The starting design is a 126-residue nanobody against a bacterial protein containing an ATP synthase F1 delta/epsilon subunit N-terminal domain. Every structure and binding outcome here is computed, and none is measured.

Target: MAEQPRFKVKVFSPYQTFYKGTALSLSAQNATGPFDVLFNHGNFFTLISPGIVRVDTGYDTVEIEVTRGIMRVADNNVTLFANV

Starting nanobody: DVQLVESGGGLVQAGGSLRLSCAASGFTFSDYNTYWGRQAPGKGREWVSGINGGGTAKAYASSVKGRFTISRDNAKNTLYLQMNNLKPEDTALYYCVKAPGLDTPVILKPNENDYWGQGTQVTVSS

This is the structural model for those sequences.
């Protein structure tokens, strides 16, 4: 029956990749406050404020504590380059 | 040689708490992601939680999110699992697991060929 759509996610720093795979949702924060990314989110660039970035895979949750980052959302791909 | 020695298991009533420890040696602990896995009686191995080398990225299976907290102390080469609000279904042999390589993600599906310690038994009674 209906299957929740997924998007690709990569979260990494200069030193390592924290997560690379698919997700049902991602939550993060920028200067305007918290936000969520779901399937078919429009094109979007943002600076990431200090806090926890959460990736929900449907079966697991990944939590990355970041001090700052740059996130790009496009074509059902999320790339977050972050300092932790 | 790589060694992972788990401790802190025991018998606890439902709703109780335990803190598991894993002493690591034979590799540069801070360079590797590490994980907790478990195996309940009559079941296969199950990944429970993972943490990156620096301790800033953590992951949890949905069955334990909000109840278990993974942490590490790189100065002591020790991995921890704080288990709160324990349930009978948490009864299992709990294993410390070393990532097979430096680029392994914080979520590691169980593999019989990965290095797993000997385990520490956790038993949760009703």
């Amino acid at each position: 029956m209906a299957e929740q759509p997924r998007f690709k996610v990569k979260v990494f720093s200069p030193y390592q990749t924290f997560y690379k795979g698919t997700a049902l949702s991602l939550s993060a924060q920028n200067a305007t406050g918290p936000f969520d990314v779901l399937f078919n989110h429009g094109n979007f660039f943002t600076l990431i404020s200090p806090g926890i970035v959460r990736v929900d895979t449907g079966y697991d949750t990944v939590e990355i504590e970041v001090t700052r980052g740059i996130m790009r959302v496009a074509d059902n791909n999320v790339t977050l380059f972050a300092n932790v | 040689d790589v060694q992972l020695v788990e401790s802190g298991g025991g018998l606890v009533q439902a709703g109780g708490s335990l803190r598991l420890s894993c002493a690591a040696s034979g590799f540069t602990f801070s360079d590797y992601n590490t994980y907790w896995g478990r195996q309940a009686p009559g079941k296969g191995r199950e990944w429970v939680s993972g943490i990156n080398g620096g301790g800033t990225a953590k992951a949890y299976a949905s069955s334990v999110k909000g109840r278990f907290t993974i942490s590490r102390d790189n100065a002591k080469n020790t991995l921890y699992l704080q288990m709160n609000n324990l349930k009978p279904e948490d009864t299992a042999l709990y294993y410390c697991v070393k990532a097979p390589g430096l680029d392994t993600p914080v979520i590691l599906k169980p593999n019989e060929n990965d290095y797993w310690g000997q385990g520490t038994q956790v038993t949760v009674s009703s």

Numbering is sequential along each chain. CDR2 and the adjoining framework lie along a target strand, with binder T56, K58 and Y60 making backbone hydrogen bonds to target E65, E63 and T61. From CDR3, I107 rests against target Y19, D60 and V62, while K109 forms a salt bridge with D60.

## Candidate 1

Introducing K58->Q is predicted to lower binding sharply. Binder K58 pairs its backbone with target E63, but the variant has no reliable pose. Glutamine could make the same bond, so the loss of positive charge beside an acidic strand may be what matters.

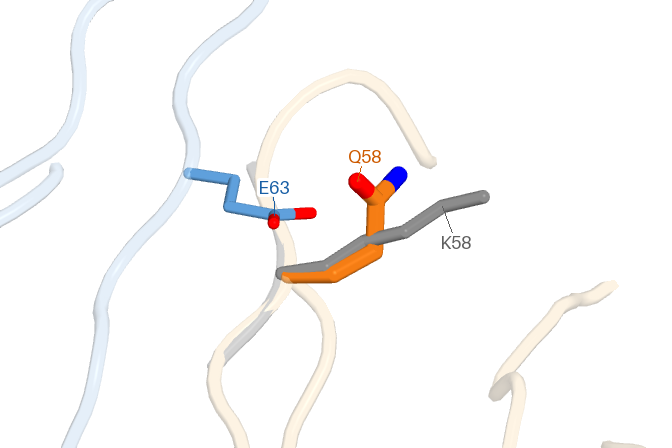
K58->Q near target E63, overlaid on the parent pose, with the old side chain gray, the new orange and the target blue. Here and below, any dashes link polar atoms that lie close in one sampled model; the description keeps to bonds found in a majority of the models.

## Candidate 2

When K58->A + V106->N + D114->G is modeled, the complex is strongly destabilized and its pose becomes uncertain. In the parent sequence, V106 only grazes target F18 and D114 has no persistent contact. Losing the lysine again is a plausible cause, though it isn't isolated here.

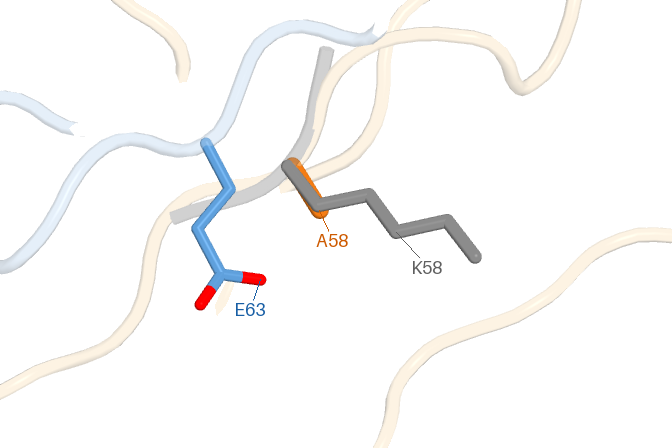
K58->A beside target E63.

## Candidate 3

The predicted affinity of N33->M + N52->D + V106->Y comes out far behind the parent sequence. Binder N52 originally hydrogen-bonds to target Q16, while binder N33 and V106 just brush Q16 and F18, respectively. Aspartate cannot donate a hydrogen bond as asparagine does, and tyrosine adds bulk, but with no dependable pose either explanation is a guess.

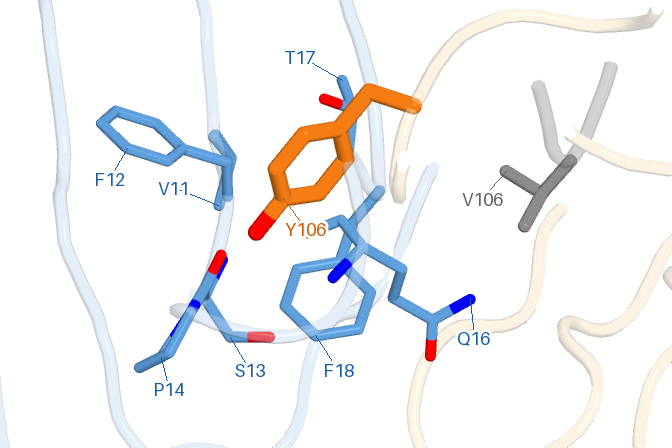
V106->Y overlaid on the parent pose, near target Q16, T17 and F18.

## Candidate 4

When it comes to A57->L, predicted binding gets much worse. This CDR2 alanine sits against target F18, and the leucine variant finds no convincing placement. Probably there is too little room for a larger side chain while the strands stay paired.

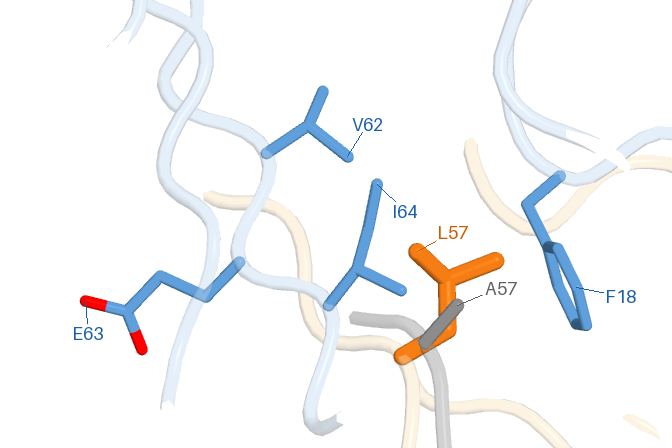
A57->L among target F18, V62, E63 and I64.

## Candidate 5

Introducing K58->R + K109->A is expected to leave binding about the same, so the parent sequence stays. Binder R58 keeps the backbone bond and adds salt bridges to target E63 and E65, while binder A109 gives up the bridge to target D60. The gain and loss may cancel.

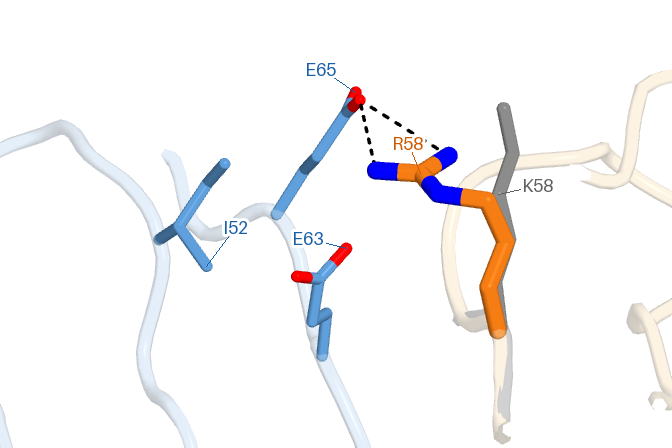
K58->R with target I52, E63 and E65.

## Candidate 6

With A57->T + K58->S + A59->T modeled, the complex is greatly destabilized, leaving no trustworthy pose. The two alanines originally touch target F18 and V62. Branched, polar threonines may fit poorly there, although the charge at binder position 58 disappears too.

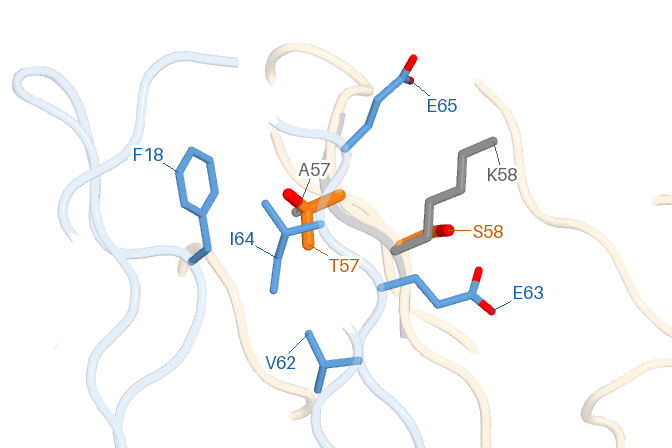
A57->T + K58->S overlaid on the parent pose, by target F18 and V62 through E65.

## Candidate 7

The computed affinity of T56->A comes out ahead, and this variant becomes the parent sequence. Like threonine, the CDR2 alanine bonds to the target E65 backbone and touches target V84. The contacts don't explain the gain.

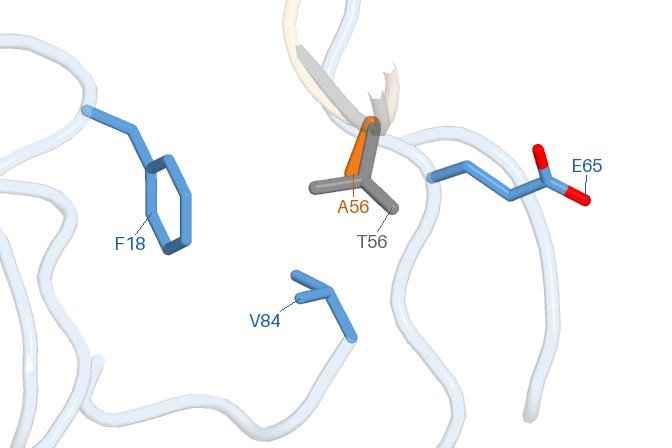
T56->A with target F18, E65 and V84.

## Candidate 8

As for N52->R, predicted binding gets far worse. The asparagine hydrogen-bonds to target Q16, whereas the arginine variant cannot be placed reliably. A long, charged side chain probably fits badly where a short, neutral amide sits.

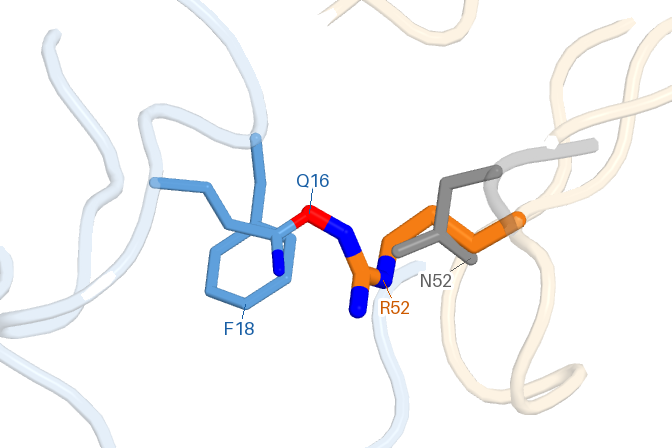
N52->R near target Q16 and F18.

## Candidate 9

Introducing I107->L + K109->D is predicted to lower binding. Binder residue 107 keeps target V62 but trades Y19 for D60, and residue 109 loses its salt bridge. Putting an acid near target D60 may also hurt, but the two mutations can't be separated.

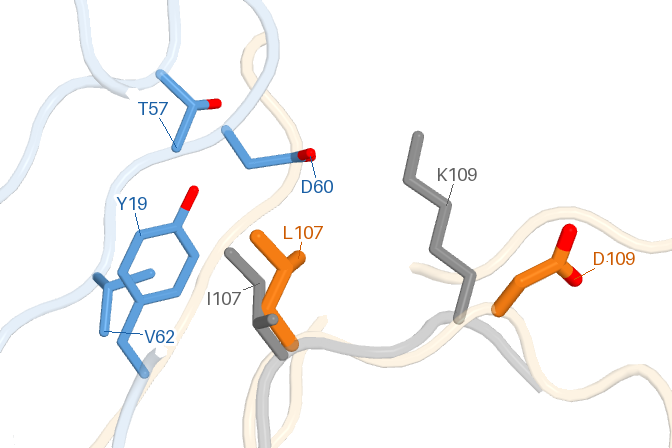
I107->L + K109->D with target Y19, T57, D60 and V62.

## Candidate 10

When K58->N + I107->L is modeled, the complex is heavily destabilized. Binder N58 retains the backbone bond to target E63, and L107 touches target Y19, D60 and V62. Binder K65 gains a salt bridge to E63 but approaches the like-charged target R54. With the backbone bond intact, the result again suggests that positive charge at binder position 58 matters.

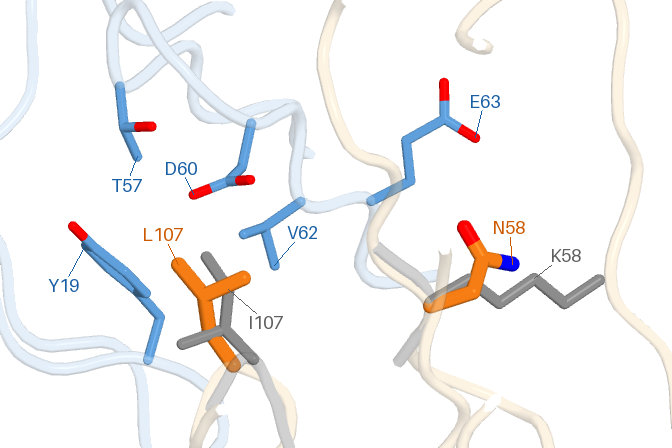
K58->N + I107->L with target Y19, D60, V62 and E63.

## Candidate 11

The predicted affinity of A56->G comes out far behind the parent sequence. The backbone bond to target E65 survives, but contact with target V84 goes. Alanine may be the best compromise, giving a methyl group and less flexibility than glycine without threonine's bulk.

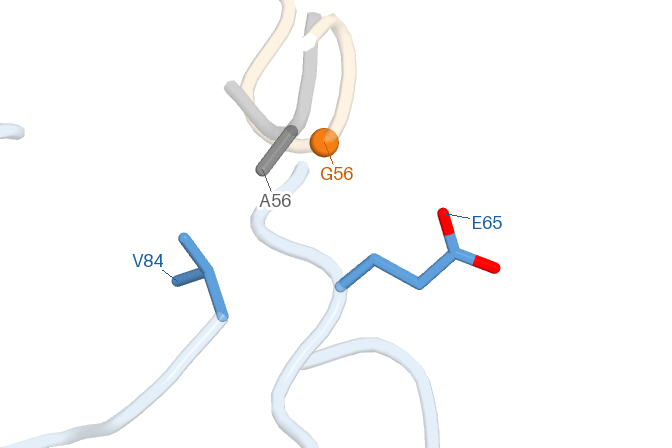
A56->G beside target E65 and V84.

## Candidate 12

With N52->Q + A57->Y + I107->P, predicted binding gets much worse, and no clear pose emerges. The replaced residues contact target Q16, F18, and Y19 and V62, respectively. Crowding at binder position 57 would fit the earlier leucine result, but any of the three could contribute.

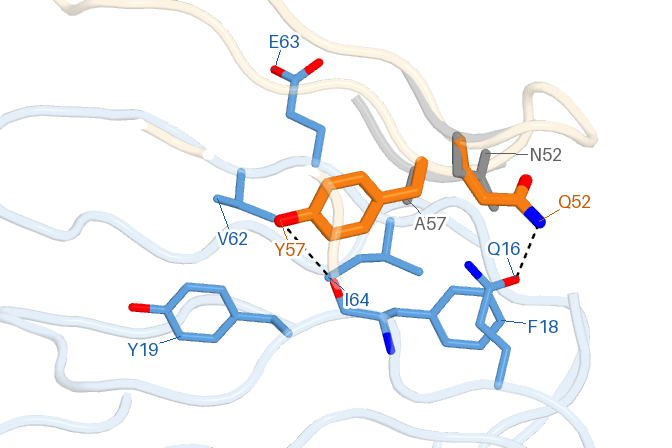
N52->Q + A57->Y near target Q16, F18, Y19 and V62.

## Candidate 13

Introducing L102->N + T104->N + L108->E is predicted to raise binding, and all three enter the parent sequence. None of these CDR3 positions had a lasting contact before. Now N102 hydrogen-bonds to target Q16 through both backbone and side chain, N104 brushes target T17, and E108 stays unengaged. The Q16 bonds are a likely explanation, though no mutation is tested alone.

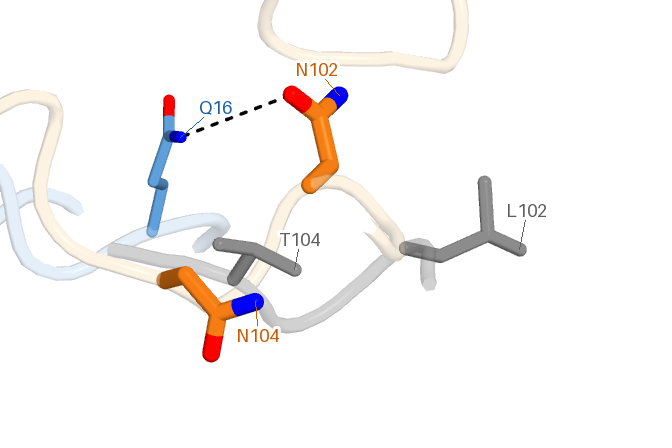
L102->N + T104->N near target Q16, with the old binder overlaid on the new pose.

## Candidate 14

When P105->V + I107->P is modeled, the complex is stabilized, and both mutations carry forward. Binder P105 only skims target T17 and F18, but valine, which has the backbone NH that proline lacks, makes a backbone bond with F18. Binder P107 gives up isoleucine's contacts with target Y19, D60 and V62.

Meanwhile, binder D103 and N104 gain hydrogen bonds to the target T17 backbone, and N104 also reaches the backbone of target K20. Together the mutations seem to let CDR3 pair with a second target strand, outweighing the lost packing.

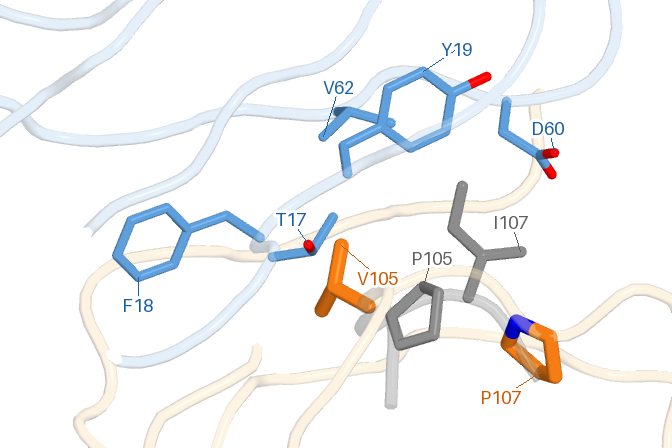
P105->V + I107->P with target T17, F18, Y19, D60 and V62.

## Candidate 15

The computed affinity of A56->S + N104->Y comes out behind the parent sequence. Serine keeps alanine's contacts. Tyrosine keeps the backbone bond to target T17 and lies against T17 and K20, but the hydrogen bond to K20 is gone, and binder residues 104 and 106 both lose contact with target Y19. That points toward the tyrosine without clearing the serine.

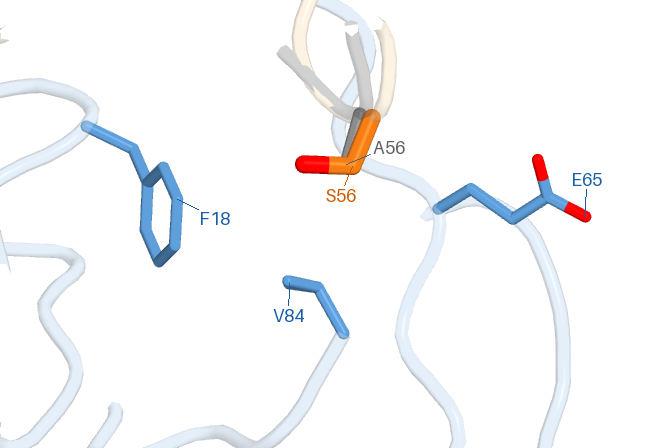
A56->S with target F18, E65 and V84.

## Candidate 16

When it comes to A56->T + N102->P + N104->G, predicted binding gets far worse, with no credible pose. The mutations restore the less favored threonine and remove the amides that bond to target Q16 and K20. Proline and glycine may also reshape the loop.

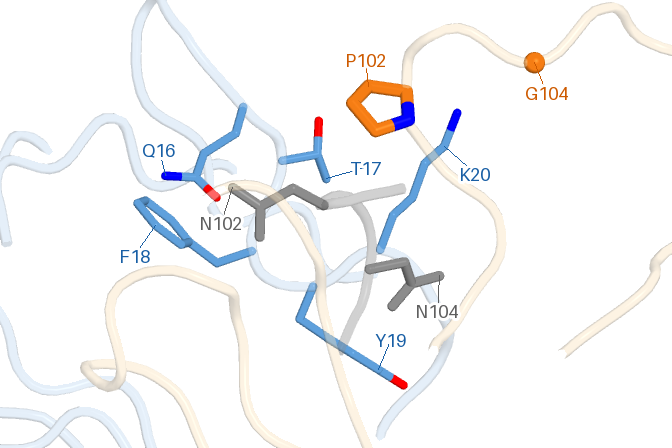
N102->P + N104->G overlaid on the parent pose, along target Q16 through K20.

## What the target wants

The best design is candidate 14, predicted to bind far better than the start. It carries T56->A + L102->N + T104->N + P105->V + I107->P + L108->E.

Final nanobody: DVQLVESGGGLVQAGGSLRLSCAASGFTFSDYNTYWGRQAPGKGREWVSGINGGGAAKAYASSVKGRFTISRDNAKNTLYLQMNNLKPEDTALYYCVKAPGNDNVVPEKPNENDYWGQGTQVTVSS

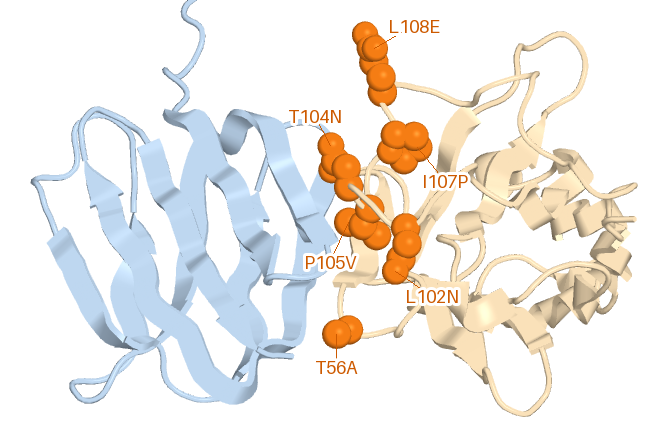
The final complex, with the target pale blue, the binder pale orange and the changed side chains as orange spheres.

The predictions favor backbone pairing along two target strands. Binder positions 56 to 60 follow target T61 to E65, supported by framework W47, S62 and K65. Here the preference is for alanine at 56 against target V84, a small side chain at 57 against target F18, and lysine or possibly arginine at 58 beside the target's glutamates. Binder A59 and N52 are best left alone.

Along target Q16 to K20, the favored CDR3 has hydrogen-bonding side chains at 102 to 104, an available backbone NH at 105, and V106 against target Y19. The models argue against bulk at binder position 57, glycine at 56, a neutral residue at 58 and arginine at 52, and, less certainly, against replacing the asparagines at 102 and 104.